# Mutations in a minibinder against the ribosome-binding ATPase YchF

The binder covered a surface of bacterial YchF made of β-strands, their connecting loops and neighbouring helices, where aromatic and aliphatic side chains lay among charged ones. The binder, a 75-residue miniprotein, faced it mainly with its own strands. All structures and binding outcomes here were computational predictions, and none was measured in an experiment.

Target sequence: MFLKEFLLEKSSLDLLILHSFYLLDLATFFTVGKKEVRSWTFRKNTPAIECSGIIHSDFKKKFIRVEIISFDDFVQAGSEKVVKENGKMRLEGKDYLIKDGEICHFRIGN

Starting binder sequence: DDYRIVSARRAQLGDAGREYYLIQVDARDPNGRIVPRLNAAAIRDDGRPINVTAETPEDRLDEGKEEFLAAVRAQ

Computed backbone of the complex, before any changes:
Amino acid sequence: MFLKEFLLEKSSLDLLILHSFYLLDLATFFTVGKKEVRSWTFRKNTPAIECSGIIHSDFKKKFIRVEIISFDDFVQAGSEKVVKENGKMRLEGKDYLIKDGEICHFRIGN
Amino acid sequence: DDYRIVSARRAQLGDAGREYYLIQVDARDPNGRIVPRLNAAAIRDDGRPINVTAETPEDRLDEGKEEFLAAVRAQ
Repeated sequence: MFLKEFLLEKSSLDLLILHSFYLLDLATFFTVGKKEVRSWTFRKNTPAIECSGIIHSDFKKKFIRVEIISFDDFVQAGSEKVVKENGKMRLEGKDYLIKDGEICHFRIGN
Repeated sequence: DDYRIVSARRAQLGDAGREYYLIQVDARDPNGRIVPRLNAAAIRDDGRPINVTAETPEDRLDEGKEEFLAAVRAQ
């Protein structure tokens, strides 16, 4: 009885701890385009090429670059025009680690 | 270009006060008319994503935003 009850409490606490760490490791990026605006959930510290694969598996193979606006830079600027004028619209390569809230336009080849 | 990011903000919505990202993007339809598109994004307490999208006629954007936000609050 003690061993079984002890194991259940330990197991429940371990599961709660694991679930909590999993949630802290998640983030959101956005894709914007002619057809849609959409959000995507991804793990922090994921390279741009791998994030493109979340959207569609073919995007990894055809990745060229990603155009990035941080969410906060857009909020502060108020428009894409001002983001560009402030030098805050960026082009990044395949190894760039996407940050939480980033607004992304993936340039994909043919 | 064929689309433009019009606005972006964070807001706490719904009974739980969950923080959402909210984005509006205006696109053009084949007839050249502006089509506002709305997106709300959050991550639930259990890690499941919330992604709500809506499209509304430009001349009814205020009404469409109200309907969109009601749907977000219901998540």

Each mutant was built on and compared with the parent, the best design up to that point. Mutated residues always belong to the binder, and their contact partners to the target.

## 1. I5L+P49S

Ile5, on the first strand, packed against target Val32, Phe74, Glu80 and Ile103 and made a backbone hydrogen bond to Glu80. Pro49 only grazed Thr41. The mutant scored below the parent. No reliable complex was predicted, but the site may prefer isoleucine's β-branched shape, which suits strands.

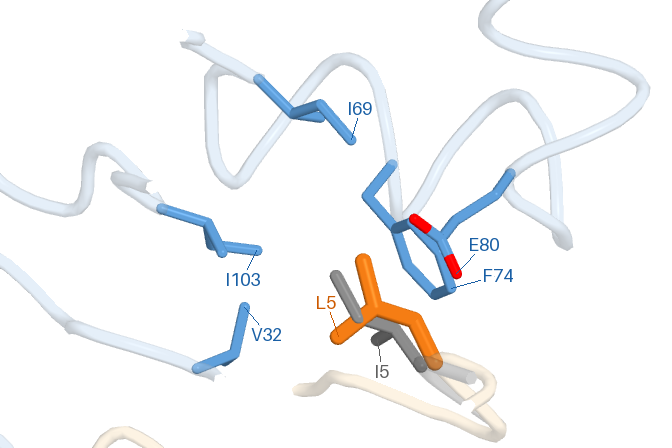
I5L overlaid on the parent's pose near target Val32, Phe74, Glu80 and Ile103, with the old side chain gray, the new one orange and target residues blue. In every panel, a dashed line is a polar contact in that particular model; the text goes by what most predictions agree on, which may be fewer bonds.

## 2. D2H+R4K

Asp2 lay in a loop against target Lys34, and Arg4 brushed Glu80. Computed binding was essentially unchanged. Both replacements kept these contacts, suggesting some tolerance, although binder Asn39 lost its packing on Arg38.

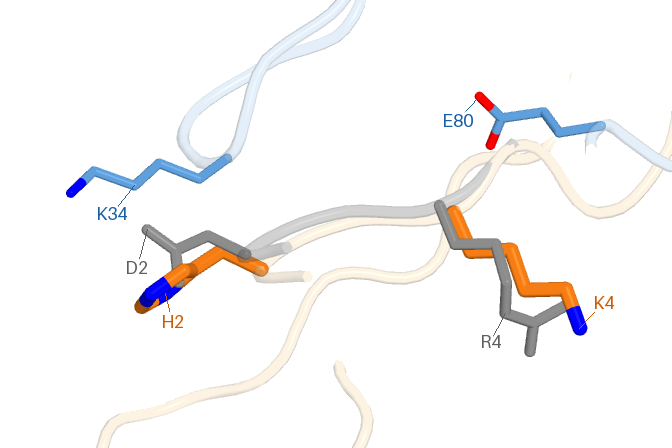
D2H+R4K beside target Lys34 and Glu80.

## 3. A8V+N51V

Ala8 sat against target Phe71 and Phe74, while Asn51, on the fourth strand, hydrogen-bonded to Ser39. The predicted effect was strongly negative, and the binding mode became uncertain. Valine might crowd the rings at position 8, and its side chain cannot hydrogen-bond at 51.

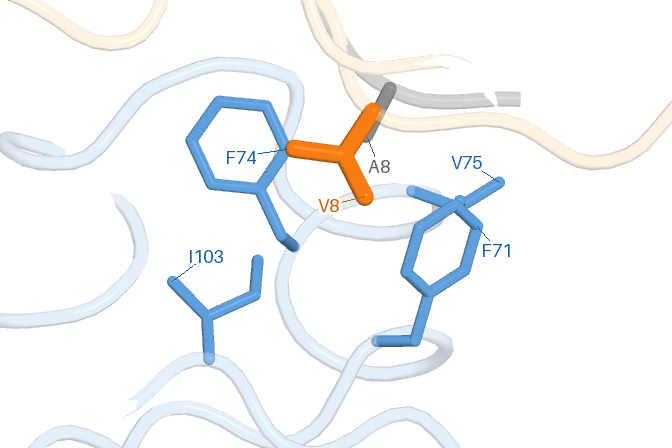
A8V overlaid on the parent's pose near target Phe71 and Phe74.

## 4. A8V+I43A

The Ala8 mutation was paired with shortening of Ile43, which covered target Leu26, Ala27 and Thr41. Computed binding fell steeply, again without a dependable complex. The repeat cast suspicion on Val8, though lost hydrophobic cover at 43 could also explain it.

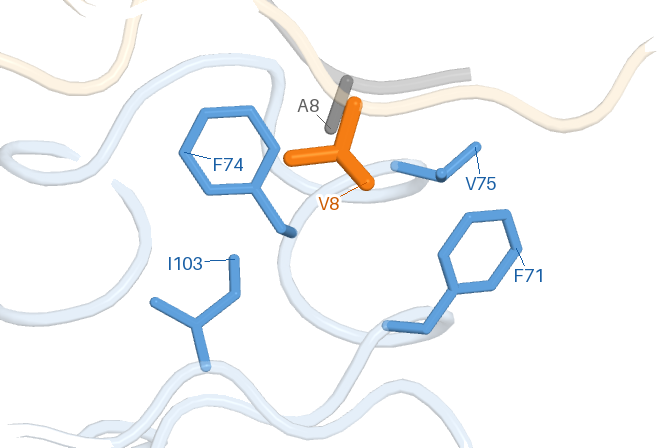
A8V with target Phe71, Phe74, Val75 and Ile103.

## 5. R9Q+L38Y

Arg9 lightly touched target Phe71 and Val75, and Leu38 grazed Val37. This mutant scored level with the parent. Gln9 still brushed Phe71 and Tyr38 brushed Val37, so both positions seemed peripheral.

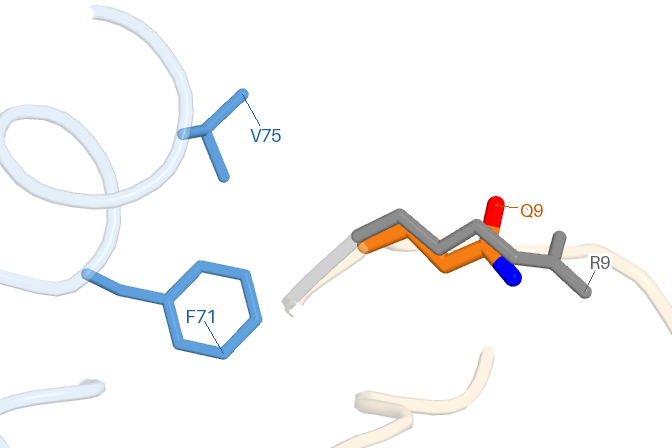
R9Q near target Phe71 and Val75.

## 6. I5G+Y21T

Ile5 occupied the patch around target Phe74. Tyr21, on the second strand, packed on Thr28, Phe30, Phe71 and Gly101 and hydrogen-bonded to Asp100. The mutant scored far below the parent and could not be placed reliably. Shrinking two well-connected side chains probably removed too much contact.

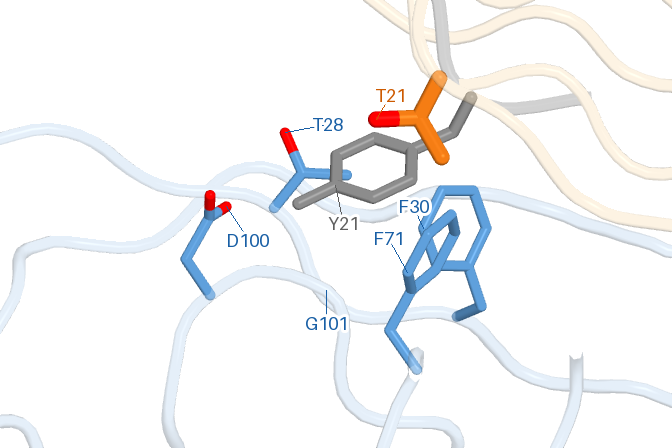
Y21T with target Thr28, Phe30, Phe71 and Asp100.

## 7. Y21P+I50Q

Tyr21 spanned target Phe30, Phe71 and Asp100, whereas Ile50 hardly reached Ser39. The predicted effect was large and negative, leaving no trustworthy structure. Proline lacks both tyrosine's reach and a backbone NH for strand pairing, making it the likelier cause.

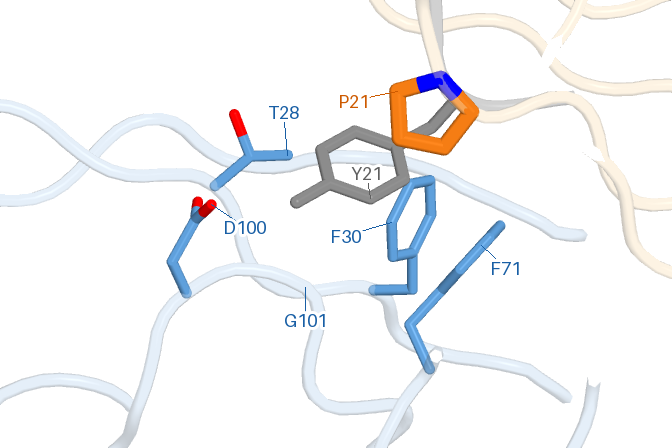
Y21P overlaid on the parent's pose near target Phe30, Phe71 and Asp100.

## 8. I23L+P57S

Ile23, on the second strand, packed on target Phe30, Val37, Phe71 and Ile103. Pro57, in a loop, had no lasting target contact. Computed binding went up, and this mutant became the parent.

Leu23 retained Phe30 and Phe71, Ser57 stayed clear of the target, and binder Tyr3 and Asn39 lost packing on Lys34 and Arg38, respectively. These contacts did not explain the gain. Leucine may have fitted the rings better, or serine may have relaxed the loop.

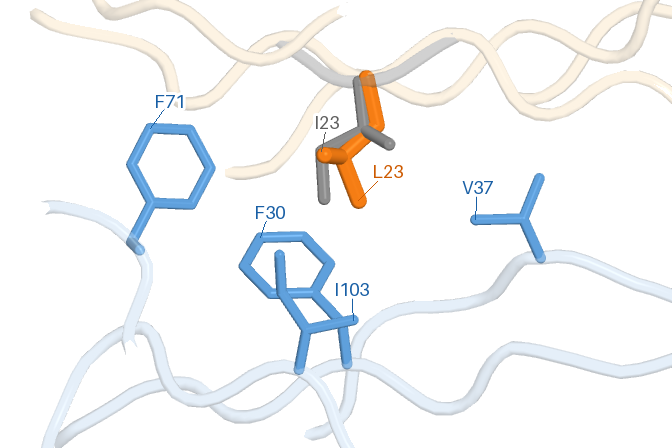
I23L among target Phe30, Val37, Phe71 and Ile103.

## 9. D2E+L38E

Asp2 rested on target Lys34, and Leu38 skimmed Val37. The predicted effect was negative. Both glutamates kept those contacts, but binder Leu23 lost Phe71 and binder Arg37 lost its hydrogen bond to the Lys34 backbone. The cost may therefore have been indirect.

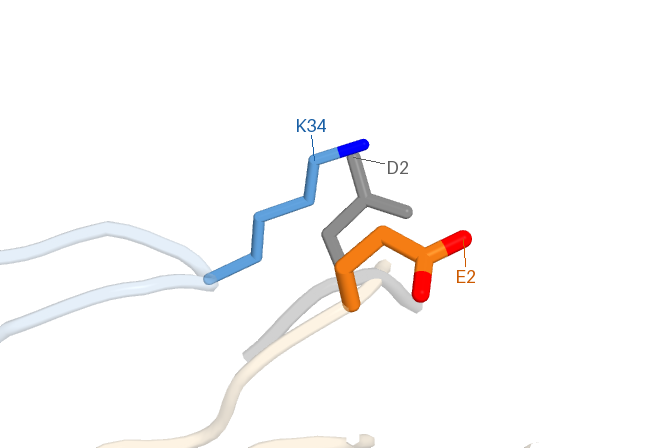
D2E beside target Lys34.

## 10. I5L+L23I

In this parent, Ile5 packed on target Phe74 and Glu80 and kept its backbone hydrogen bond, while Leu23 met Phe30 and Phe71. The mutant scored below the parent. Leu5 touched Phe74 and Ile103 but lost Glu80, Ile23 regained Val37, and binder Asn51 lost its bond to Ser39. New hydrophobic contacts apparently did not offset the missing hydrogen bonds.

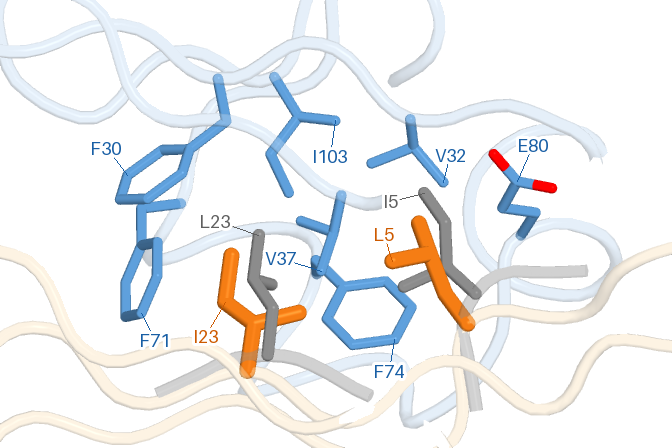
I5L+L23I with target Phe30, Val37, Phe71, Phe74, Glu80 and Ile103.

## 11. V6W+L22W

Val6 and Leu22 made only glancing contact with target Phe74 and Phe71, respectively. Computed binding dropped sharply, and no convincing complex emerged. Two bulky indoles may have disrupted the binder's own packing.

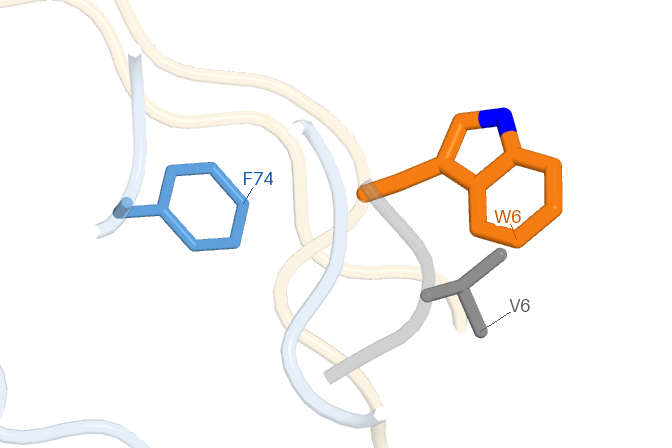
V6W near target Phe74.

## 12. R37Y+I50Q

Arg37, on the third strand, hydrogen-bonded to the backbone of target Lys34 and Lys35 and packed on Lys35. Ile50 grazed Ser39. The predicted effect was strongly negative. Tyr37 kept only the packing, Gln50 still grazed Ser39, and binder Ile5 lost its bond to Glu80. A rigid, uncharged ring may suit this loop poorly, though I50Q could have contributed.

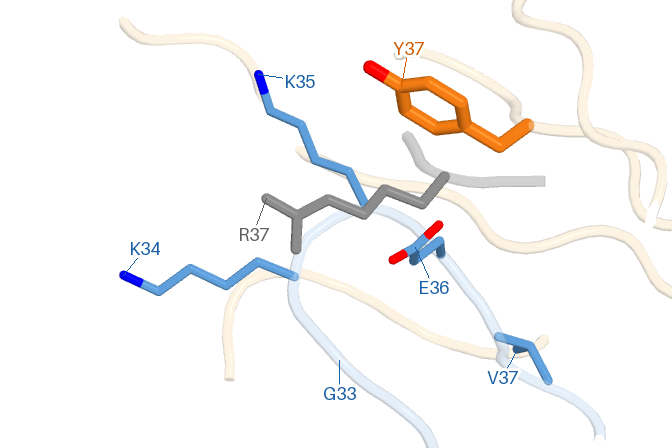
R37Y against the target segment from Gly33 to Val37.

## 13. R9F+R37W

Arg9 skirted target Phe71 and Val75, while Arg37 held the Lys34–Lys35 backbone. The mutant scored far below the parent, with no credible placement. This again argued against a ring at 37, without clearing Phe9.

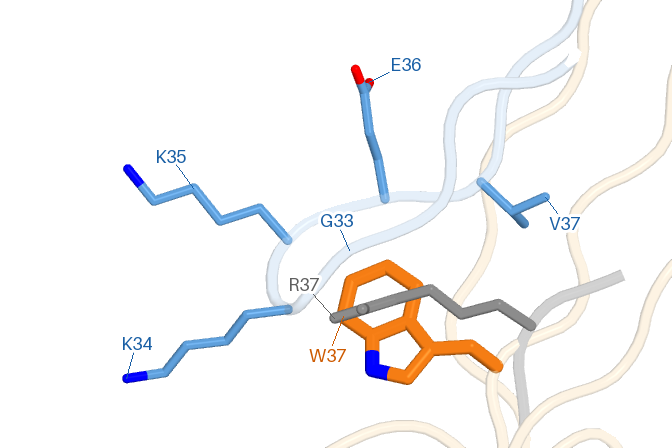
R37W overlaid on the parent's pose near target Lys34 and Lys35.

## 14. A8G+D45G

Ala8 packed on target Phe71 and Phe74, and the loop residue Asp45 just reached target Leu23. Computed binding went down markedly. The binder shifted, Gly8 merely brushed Phe71 and Val75, and binder Ile5 lost its bond to Glu80. Alanine's methyl probably helped seat the strand, although either glycine could have loosened the backbone.

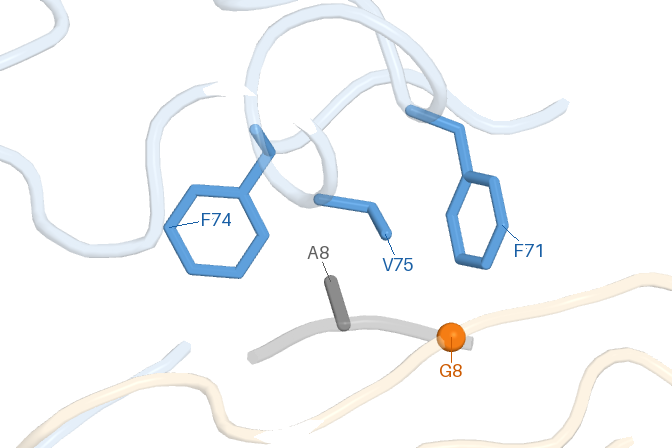
A8G with target Phe71, Phe74 and Val75.

## 15. I5L+I43V

Ile5 engaged target Phe74 and Glu80, and Ile43 covered target Leu26 and Ala27. The predicted effect was negative and large. Leu5 added Ile103 but again lacked the backbone hydrogen bond, while Val43 only skimmed Leu26, Thr28 and Thr41. As with alanine, a shorter residue at 43 probably left this patch poorly covered.

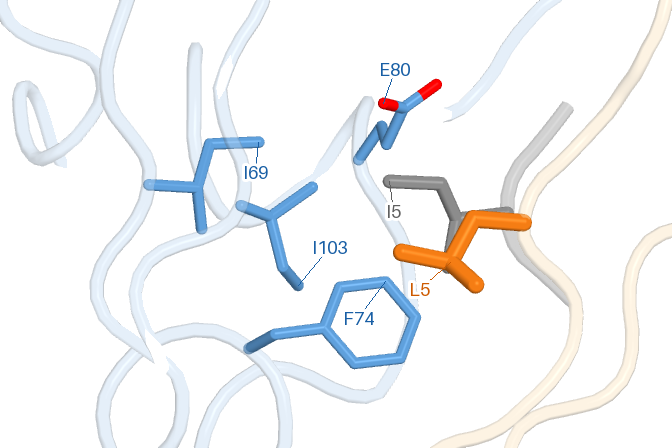
I5L with target Ile69, Phe74, Glu80 and Ile103.

## 16. R4K+A8E

Arg4 brushed target Glu80, and Ala8 sat on Phe71 and Phe74. The mutant scored below the parent. Lys4 behaved as before, but Glu8 traded Phe74 for Ile103, binder Arg10 lost its salt bridge to Asp72, and binder Leu23 lost Phe71. Since R4K had seemed tolerated, a carboxylate in this hydrophobic patch was the likelier problem.

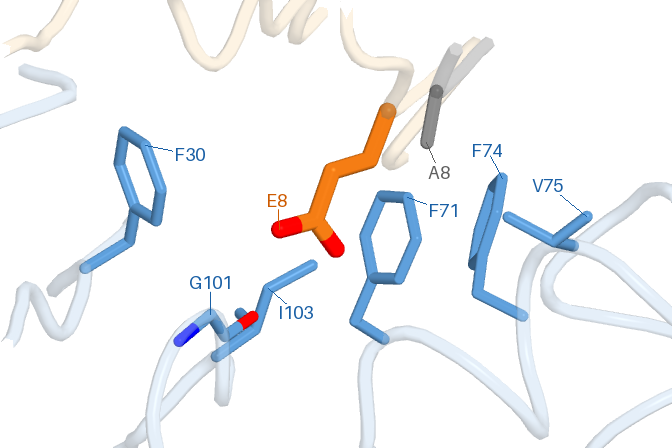
A8E among target Phe30, Phe71, Phe74 and Ile103.

## 17. L22I+A41L

Leu22 scarcely touched target Phe71, while Ala41, on the third strand, packed on Phe30. Computed binding fell heavily, and the arrangement of the complex was unresolved. Leucine may have been too large against Phe30, though the mutations were not separated.

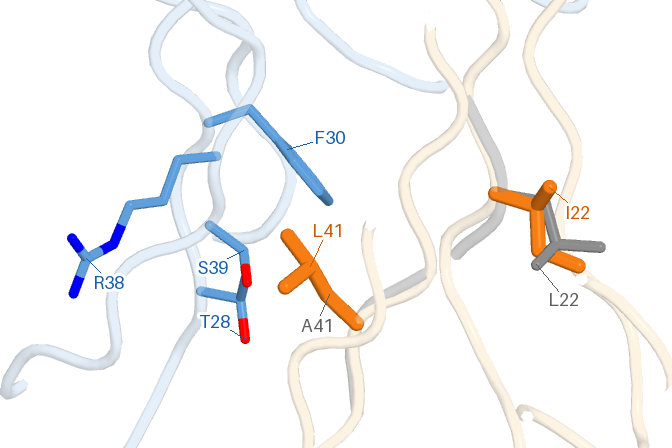
L22I+A41L overlaid on the parent's pose near target Thr28, Phe30, Arg38 and Ser39.

## 18. L22R+N51D

Leu22 lay at the edge of target Phe71, and Asn51 hydrogen-bonded to Ser39. The predicted effect was strongly negative. Both contacts survived, but binder Ile5 lost its bond to Glu80. Local contacts offered little explanation. All three mutants at 22 fared badly, hinting that leucine there supported the fold.

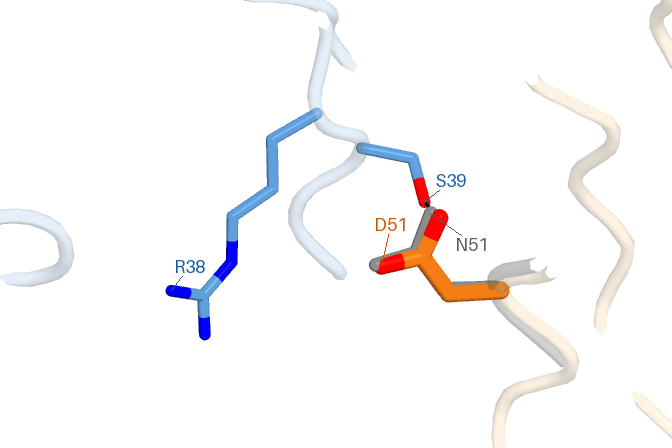
N51D beside target Arg38 and Ser39.

## 19. Y21R+R37K

Tyr21 packed on target Phe30, Phe71 and Gly101 and hydrogen-bonded to Asp100. Arg37 bonded to the Lys34–Lys35 backbone. The mutant scored far above the parent and replaced it.

Arg21 kept both phenylalanines and formed a salt bridge with Asp100. Lys37 only brushed target residues 34–37, so arginine's hydrogen bonds there were dispensable in this context. Binder Tyr3, Val25 and Ala27 gained packing on His105, Val32 and Lys34, respectively, while binder Arg10 lost Phe71. Arginine's long chain and charged tip plausibly suited aromatic rings bordered by an acid, although neither mutation was tested alone.

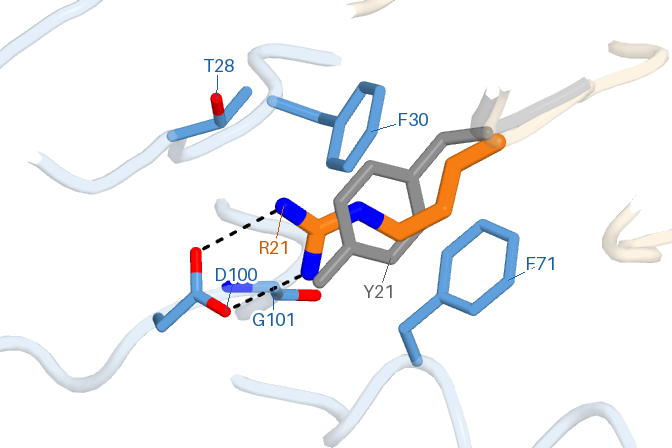
Y21R with target Phe30, Phe71, Asp100 and Gly101.

## What the target wants from a binder

The best design carried Y21R+I23L+R37K+P57S. It scored far above the start, with a confidently predicted interface.

Final binder sequence: DDYRIVSARRAQLGDAGREYRLLQVDARDPNGRIVPKLNAAAIRDDGRPINVTAETSEDRLDEGKEEFLAAVRAQ

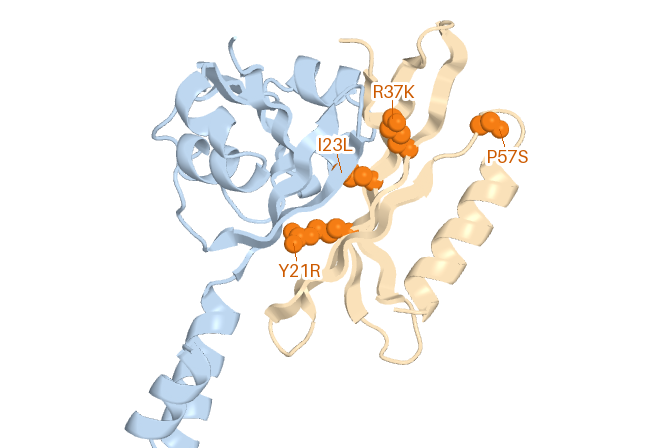
The final complex, with the target pale blue, the binder pale orange and side chains differing from the start as orange spheres.

The predictions favored a closely fitted hydrophobic face over target Phe30, Val37, Phe71, Phe74 and Ile103. On the binder, this meant isoleucine at 5, small alanines at 8 and 41, and leucine at 23, with a full-length isoleucine at 43 covering target Leu26 and Ala27. Binder Tyr3 and Val25 extended the face across target Val32.

Around it, the predictions favored complementary polar groups, notably a long, positive side chain at 21 reaching target Asp100. The final model also paired binder Arg10 with Asp72, Asp2 with Lys34, Asn51 with Ser39 and the Ile5 backbone with Glu80. Position 37 appeared best kept flexible and basic.

Because mutations came in pairs, individual preferences remained inferences. On that basis, the predictions argued against leucine or glycine at 5, resizing the alanines, threonine or proline at 21, replacing Leu22, aromatic rings at 37 and shortening Ile43.